# Mutating an antibody Fv against the PKD domain of polycystin-1

The starting design was an antibody Fv modelled against the strands and adjoining loops of a PKD domain from human polycystin-1.

Target: GLVLWASSKVVAPGQLVHFQILLAAGSAVTFRLQVGGANPEVLPGPRFSHSFPRVGDHVVSVRGKNHVSWAQAQVRIVVLEAVSGL

Starting design: VH: QVELVQSGAEVKKPGESLKISCKGSGYDFIYNETGWVRQAPGKGLEWMGEIEPEEDDIEYSPSFQGQVTISADKSISTAYLQWSSLKASDTAMYYCARIYFVGIAFDYWGQGTLVTVSS VL: DIALTQPASVSGSPGQSITISCTGTSSDVGRDNFFSWYQQHPGKAPKLMIYEVSKRPSGVSNRFSGSKSGNTASLTISGLQAEDEADYYCSSGDGNVYTIVFGGGTKLTVL

Backbone model:
């Protein structure tokens, strides 16, 4: 299987989140990333970072594949407006 | 609007070559995978393979490996399905479809290209 | 190698609910939410009705719902209408082999 780890799943707008793709097994794996409904993109490796400027829920999806097999994983990142005092 | 427009119907003889096309518009073709699906007359749907154009990453169904060639021309947002030597058993409807990233679902389909191979 | 088994046909009357099943041959089929469902009217291209087991694309009626239990995905159509008469295909992949498979299709007749 494939697991997508995130440094935090609940963040403030603009807060950088670190991700790591964890594989149980596999070689010559290509990773692709989709954040929300944006265009998919090829990742250079299993670790990446992303920040979310808008409040709301954001689904981060990754696919790892080679010519023999593939797997996907998702993580939901919740972006909340920071509470402010006077 | 997302649209896939395929080349027109073909009538061919066994042994002839053929290249059919699928032009995507209304989305970024280069970054999105395109799949090919066959439907023989009166039969169900069969996945043939797919292409991711940005990296030229191609996957074939084991049933079609070595039988067809999948390719794309990024400059005109067009995917291709190609035979070097057609057989009568290649008579079918051929669809292209855009692949939704999660779970590999086919979210938008071309109108189909009917290929008829007969003596 | 995976295969998806669907009933050849189902029927129902207008207003009823019907369910079409799609059963995989391996316990690994659909474990990563890879089931999708397609509607095909005669002479037309297939149309995506359900993806990721239970999600509906924009523009698909909420009368269509999807679910799964183990290796079996189900498409449920409530409030059956004449326009629902079509062929229905499920699709899934196997995480252990790079392959995508369609079920054999189910002809829905509305009586």

Binder residues carry H: (heavy) or L: (light), while target residues have no prefix. Numbering is sequential along each chain.

Acidic heavy-chain residues faced the target's R32, R63 and K65. In CDR-H3, H:F101 lay across the strands bearing both arginines, while light-chain aromatics sat around W70. Structures and outcomes alike came from computational prediction, with no assay behind any verdict.

## 1. H:E59D and L:F34W

H:E59 in CDR-H2 salt-bridged K65 and hydrogen-bonded to H67, and L:F34 in CDR-L1 rested against W70 and Q72. In short, the prediction was far worse than the start.

No reliable pose emerged. The shorter acid may have fallen short of its partners, or tryptophan may have crowded W70.

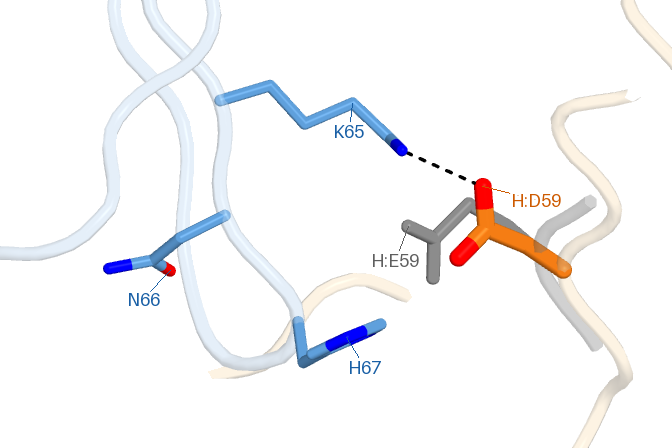
H:E59D beside K65, N66 and H67, with the old side chain gray, the new one orange and target residues blue. Only one of the repeated predictions is pictured each time, with dashes for its possible hydrogen bonds; some don't hold up in repeat predictions, and the text doesn't count them.

## 2. H:E33Q and L:D94I

H:E33 in CDR-H1 formed salt bridges with R32 and R63, while L:D94 in CDR-L3 grazed W70. For this pair, predicted binding was much lower.

The Fv could not be placed with confidence. I suspect the loss of charge between the arginines, though neither mutation was tested alone.

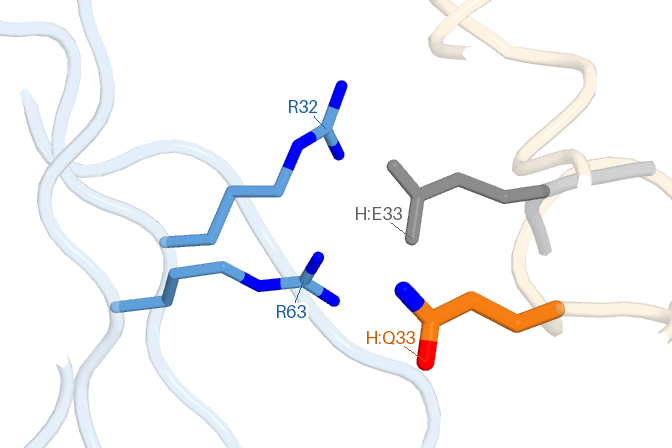
H:E33Q beside R32 and R63.

## 3. H:D57G and H:F101Q

H:D57 in CDR-H2 paired with K65, and H:F101 covered R32 to Q34, P40 and S61 to R63. With both replaced, modelled binding fell sharply.

The pose became uncertain. Removing a salt bridge and a broad aromatic contact together probably left too little to hold it.

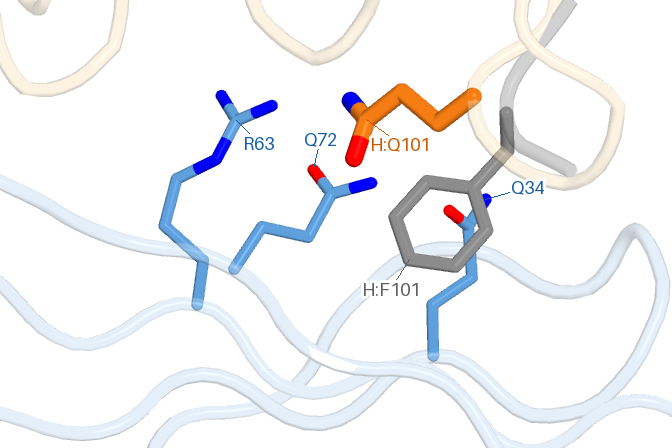
H:F101Q near Q34, R63 and Q72, with the old binder overlaid on the new pose.

## 4. H:V102D and L:D94H

H:V102 in CDR-H3 lightly brushed Q34, S61, Q72 and Q74, as L:D94 did W70. This variant was predicted to underperform the incumbent badly.

It had no dependable pose. Aspartate may have been costly to shield from water among those uncharged neighbours, but histidine could share the blame.

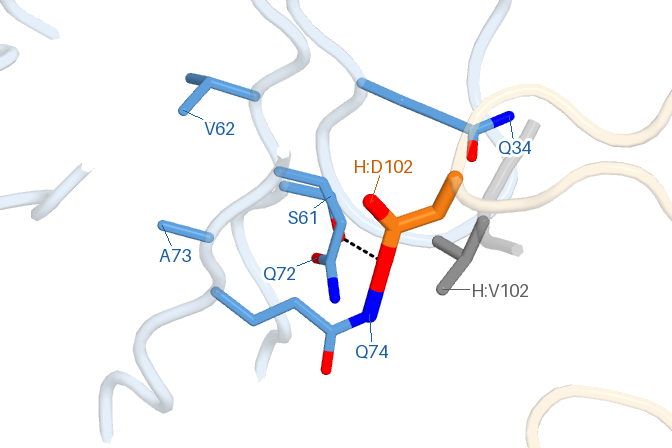
H:V102D among Q34, S61, V62 and Q72 to Q74.

## 5. H:Y31K and L:T99F

H:Y31 in CDR-H1 touched N39 and made a backbone hydrogen bond to R32. L:T99 in CDR-L3 had no lasting contact. I'd sum up the prediction as far better, and this became the incumbent.

Lysine kept tyrosine's contacts and added a salt bridge to E41, although H:D28 lost its hydrogen bond to N39. L:F99 found no consistent partner here, so the new charge pair was the likelier explanation.

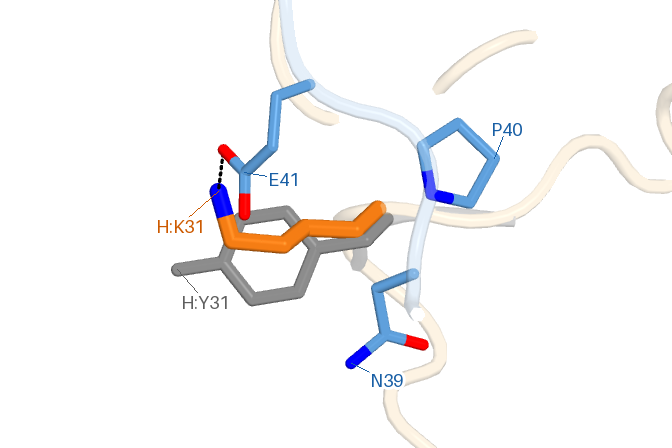
H:Y31K beside N39, P40 and E41.

## 6. H:E52D and L:F34Y

H:E52 in CDR-H2 leaned on R32, and L:F34 on W70 and Q72. Computed binding was much lower than for variant 5.

No trustworthy pose remained, so contacts could not explain why two conservative changes cost so much.

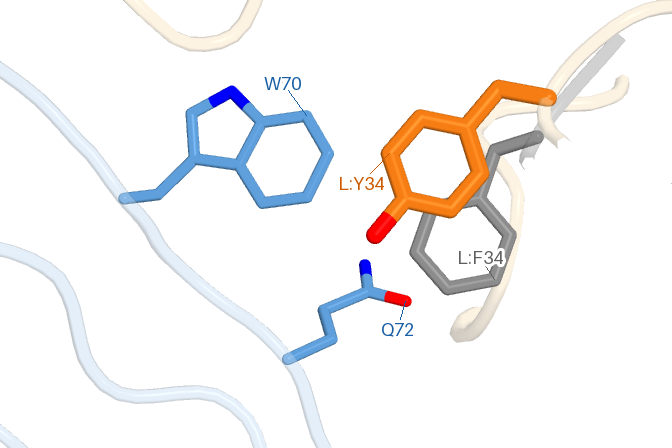
L:F34Y beside W70 and Q72.

## 7. H:E52D and H:I104M

The same shortening beside R32 came with a change to H:I104, which touched W70 from CDR-H3. With these in place, predicted binding stayed level, and variant 5 stood.

Methionine kept the W70 contact. H:D52 and H:E54 formed salt bridges to R32, while H:E33 lost its own and H:K31 lost its backbone bond there. The gains and losses may have cancelled.

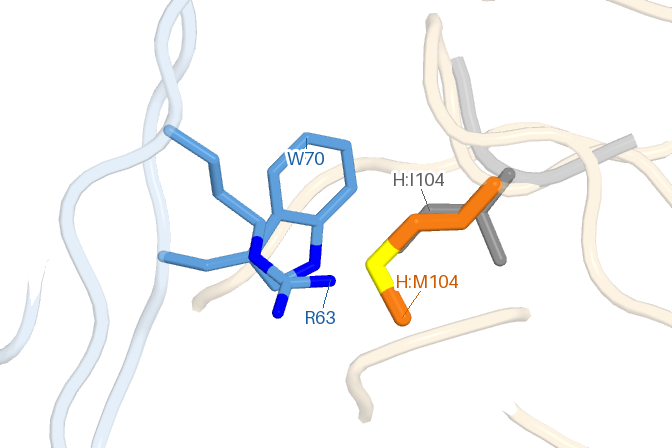
H:I104M beside R63 and W70.

## 8. H:E55L and L:F34Y

H:E55 in CDR-H2 lay against V42, and L:F34 against W70 and Q72. In the model, this variant appeared to match the incumbent, and it was not kept.

Leucine still met V42, while tyrosine held W70 but not Q72. H:E52 gained a bridge to R32 and L:F99 reached H67 and V68, without evident net benefit.

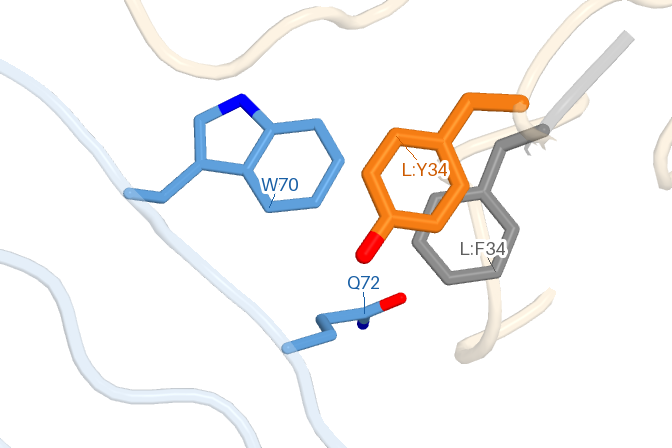
L:F34Y with W70 and Q72.

## 9. H:I104M and L:F34Y

Both original residues touched W70, and L:F34 also met Q72. The computed verdict was slightly better, so both mutations were carried forward.

Methionine reached R63 as well as W70, and tyrosine retained both of phenylalanine's partners. The flexible methionine may have fitted more closely beside tyrosine, though neither mutation had improved the design in its earlier pairings.

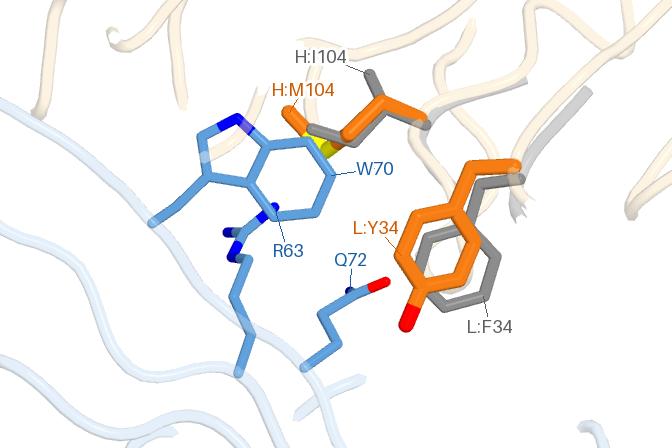
L:F34Y and H:I104M around R63, W70 and Q72.

## 10. H:E52D and L:G95N

In the new incumbent, H:E52 lay along R32 and salt-bridged it, while L:G95 in CDR-L3 bonded to W70 backbone to backbone. For this pair, predicted binding was lower.

Aspartate kept the bridge but not the packing, and asparagine lost hold of W70. New salt bridges formed elsewhere, but H:K31 and H:E33 lost bonds to R32, and H:E59 its bridge to K65. As in variant 7, the shorter acid seemed to rearrange the charge network.

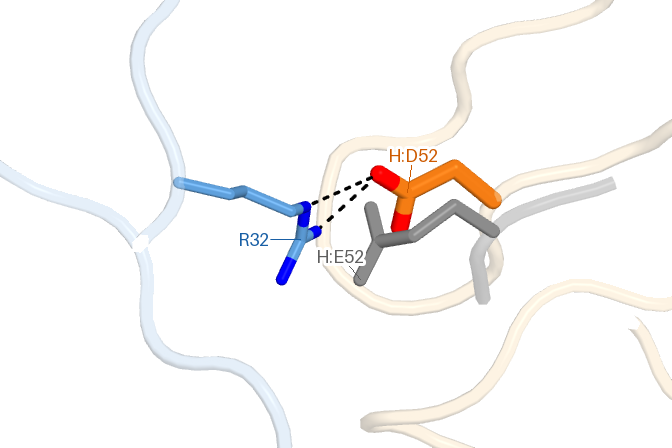
H:E52D beside R32.

## 11. H:I30T and L:G95N

H:I30 in CDR-H1 had no regular target partner, and L:G95 had its backbone bond to W70. With both mutated, modelled binding stayed level, leaving variant 9 in place.

Neither new residue engaged the target, but L:G93 picked up a backbone bond to W70, perhaps compensating. That made H:E52D the likelier culprit in variant 10.

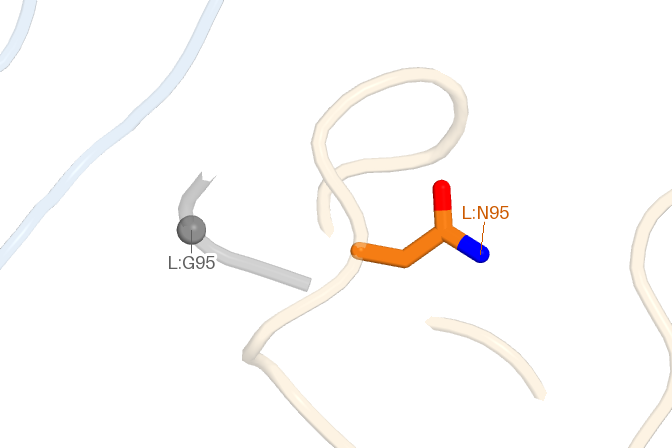
L:G95N with the old binder overlaid on the new pose and no target residue near enough to draw.

## 12. H:E55L and L:G95N

H:E55 contacted V42, and L:G95 the backbone of W70. This variant was predicted to outbind the incumbent slightly, and replaced it.

Leucine stayed on V42, while asparagine made no persistent contact. A nonpolar side chain plausibly suited valine, but variant 8 had carried it without a gain, so any benefit seemed small and dependent on context.

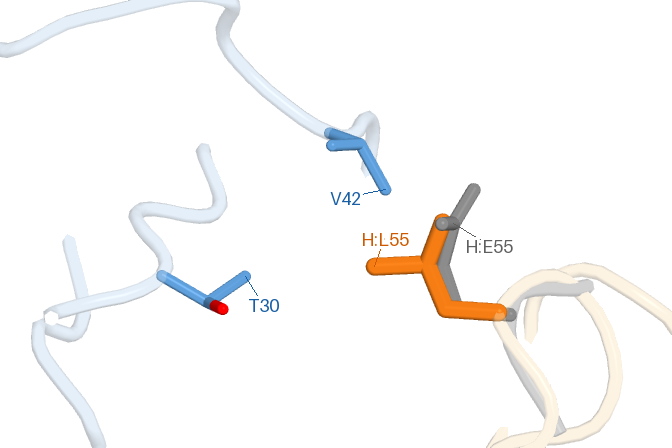
H:E55L beside T30 and V42.

## 13. H:K31Y and L:N96R

H:K31 contacted R32 and N39 and salt-bridged E41, while L:N96 in CDR-L3 skimmed V68 and S69. In a word, the prediction was worse.

Tyrosine kept R32 and N39 but gave up E41, and arginine remained peripheral. This supported a role for the lysine's charge, although other contacts shifted too: H:E52 lost its R32 bridge, and L:F99 left K65 and H67.

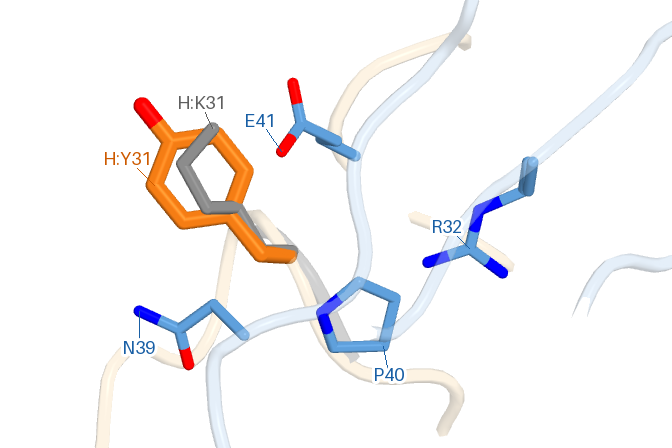
H:K31Y beside R32, N39, P40 and E41.

## 14. H:L55E and L:R31G

H:L55 sat on V42, and L:R31 in CDR-L1 just reached W70. For these mutations, computed binding was steady, and the incumbent stayed.

Glutamate still touched V42, glycine made no stable contact, and L:Y34 gained a hydrogen bond to Q74. Neither replaced side chain looked essential.

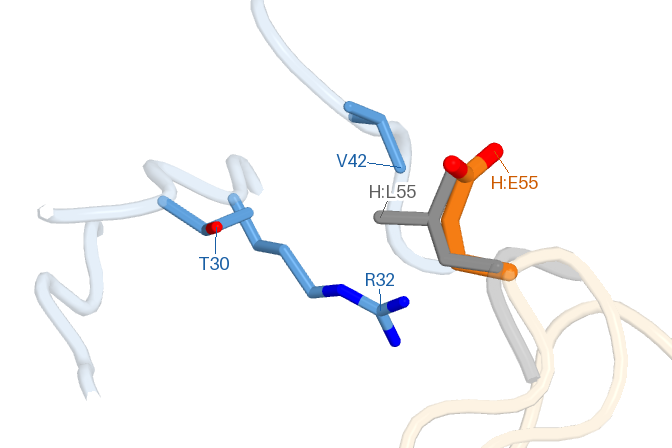
H:L55E beside T30, R32 and V42.

## 15. H:F101E and L:D94L

H:F101 spanned the strands around R32 and R63 and made a backbone bond to Q72. L:D94 sat at the edge of W70. With both changed, predicted binding fell.

Glutamate salt-bridged both arginines but lost L33, S61, V62 and the Q72 bond, while leucine gained a backbone bond to W70. The extra charge pairs apparently could not replace the ring's broad coverage.

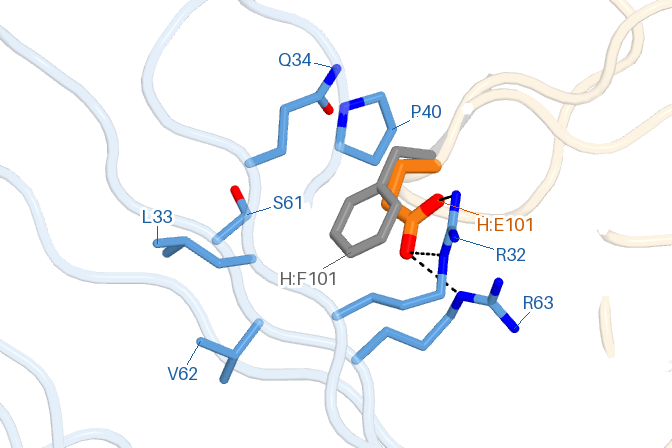
H:F101E among R32 to Q34, P40 and S61 to R63.

## 16. H:E52Q and L:F99G

H:E52 salt-bridged R32, and L:F99 by now lay along K65 and H67 to W70, with a backbone bond to W70. The modelled variant appeared to match the incumbent, which was retained.

Glutamine touched R32 without the bridge, and glycine lost the ring's contacts. Neither seemed indispensable, though new contacts from H:E33, H:E54 and H:F101 may have compensated.

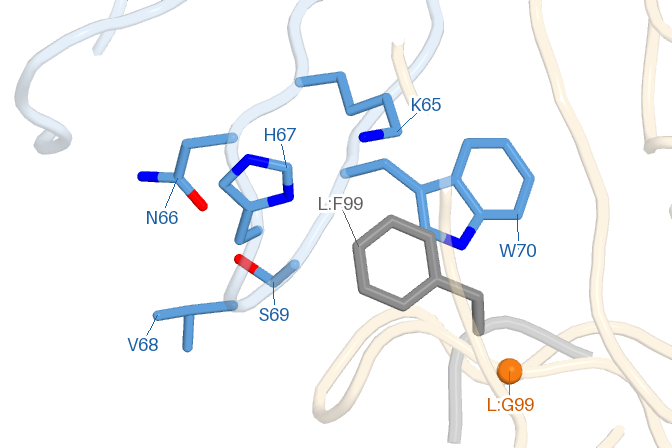
L:F99G beside K65 to W70.

## 17. L:R31L and L:F99I

L:R31 grazed W70, while L:F99 lined the loop leading up to it. I'd call the prediction neutral, and neither mutation was kept.

Leucine had no lasting contact, and isoleucine only brushed W70. Among other shifts, H:F101 traded its backbone bond from Q72 to R63. Again, L:F99 seemed to matter less than its contacts suggested.

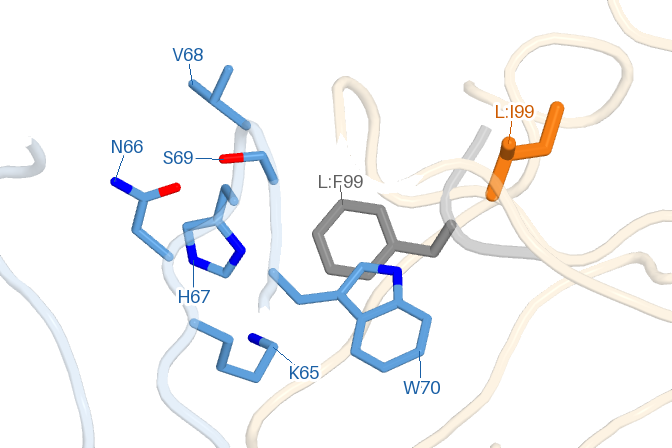
L:F99I beside K65 to W70.

## The best design and what the target wants

Variant 12 was the best overall, predicted to bind far better than the start and with a confidently modelled interface. It carried H:Y31K, H:E55L, H:I104M, L:F34Y, L:G95N and L:T99F.

Final design: VH: QVELVQSGAEVKKPGESLKISCKGSGYDFIKNETGWVRQAPGKGLEWMGEIEPELDDIEYSPSFQGQVTISADKSISTAYLQWSSLKASDTAMYYCARIYFVGMAFDYWGQGTLVTVSS VL: DIALTQPASVSGSPGQSITISCTGTSSDVGRDNYFSWYQQHPGKAPKLMIYEVSKRPSGVSNRFSGSKSGNTASLTISGLQAEDEADYYCSSGDNNVYFIVFGGGTKLTVL

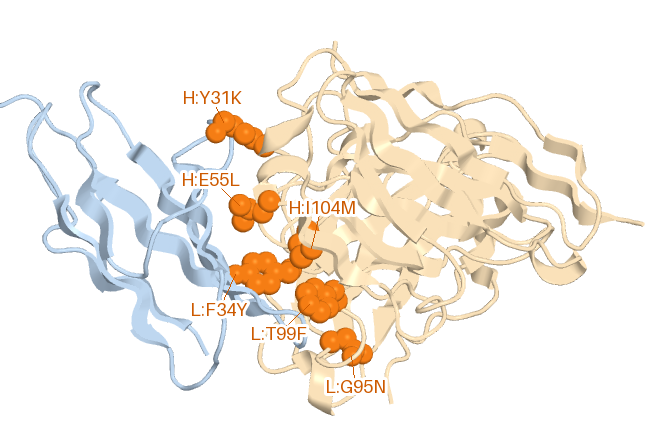
The final complex, with the target pale blue, the binder pale orange and side chains that differ from the start as orange spheres.

Because mutations came in pairs, preferences at single positions are inferences. The predictions favored an aromatic H:F101 across the central strands, a positive H:K31 facing E41, and the acids H:E33, H:D57 and H:E59 facing the basic patch of R32, R63 and K65. Around W70, they slightly preferred H:M104 together with L:Y34. Positions H:55, L:31, L:95 and L:99 were more forgiving, and at H:52 length appeared to matter more than charge.

The predictions argued against a polar replacement for H:F101, a neutral residue at H:33, trimmed acids in CDR-H2 and, less certainly, aspartate at H:102 or tryptophan at L:34. Every variant that changed L:D94 also fared worse, though always alongside another suspect mutation, so keeping that aspartate is the cautious choice.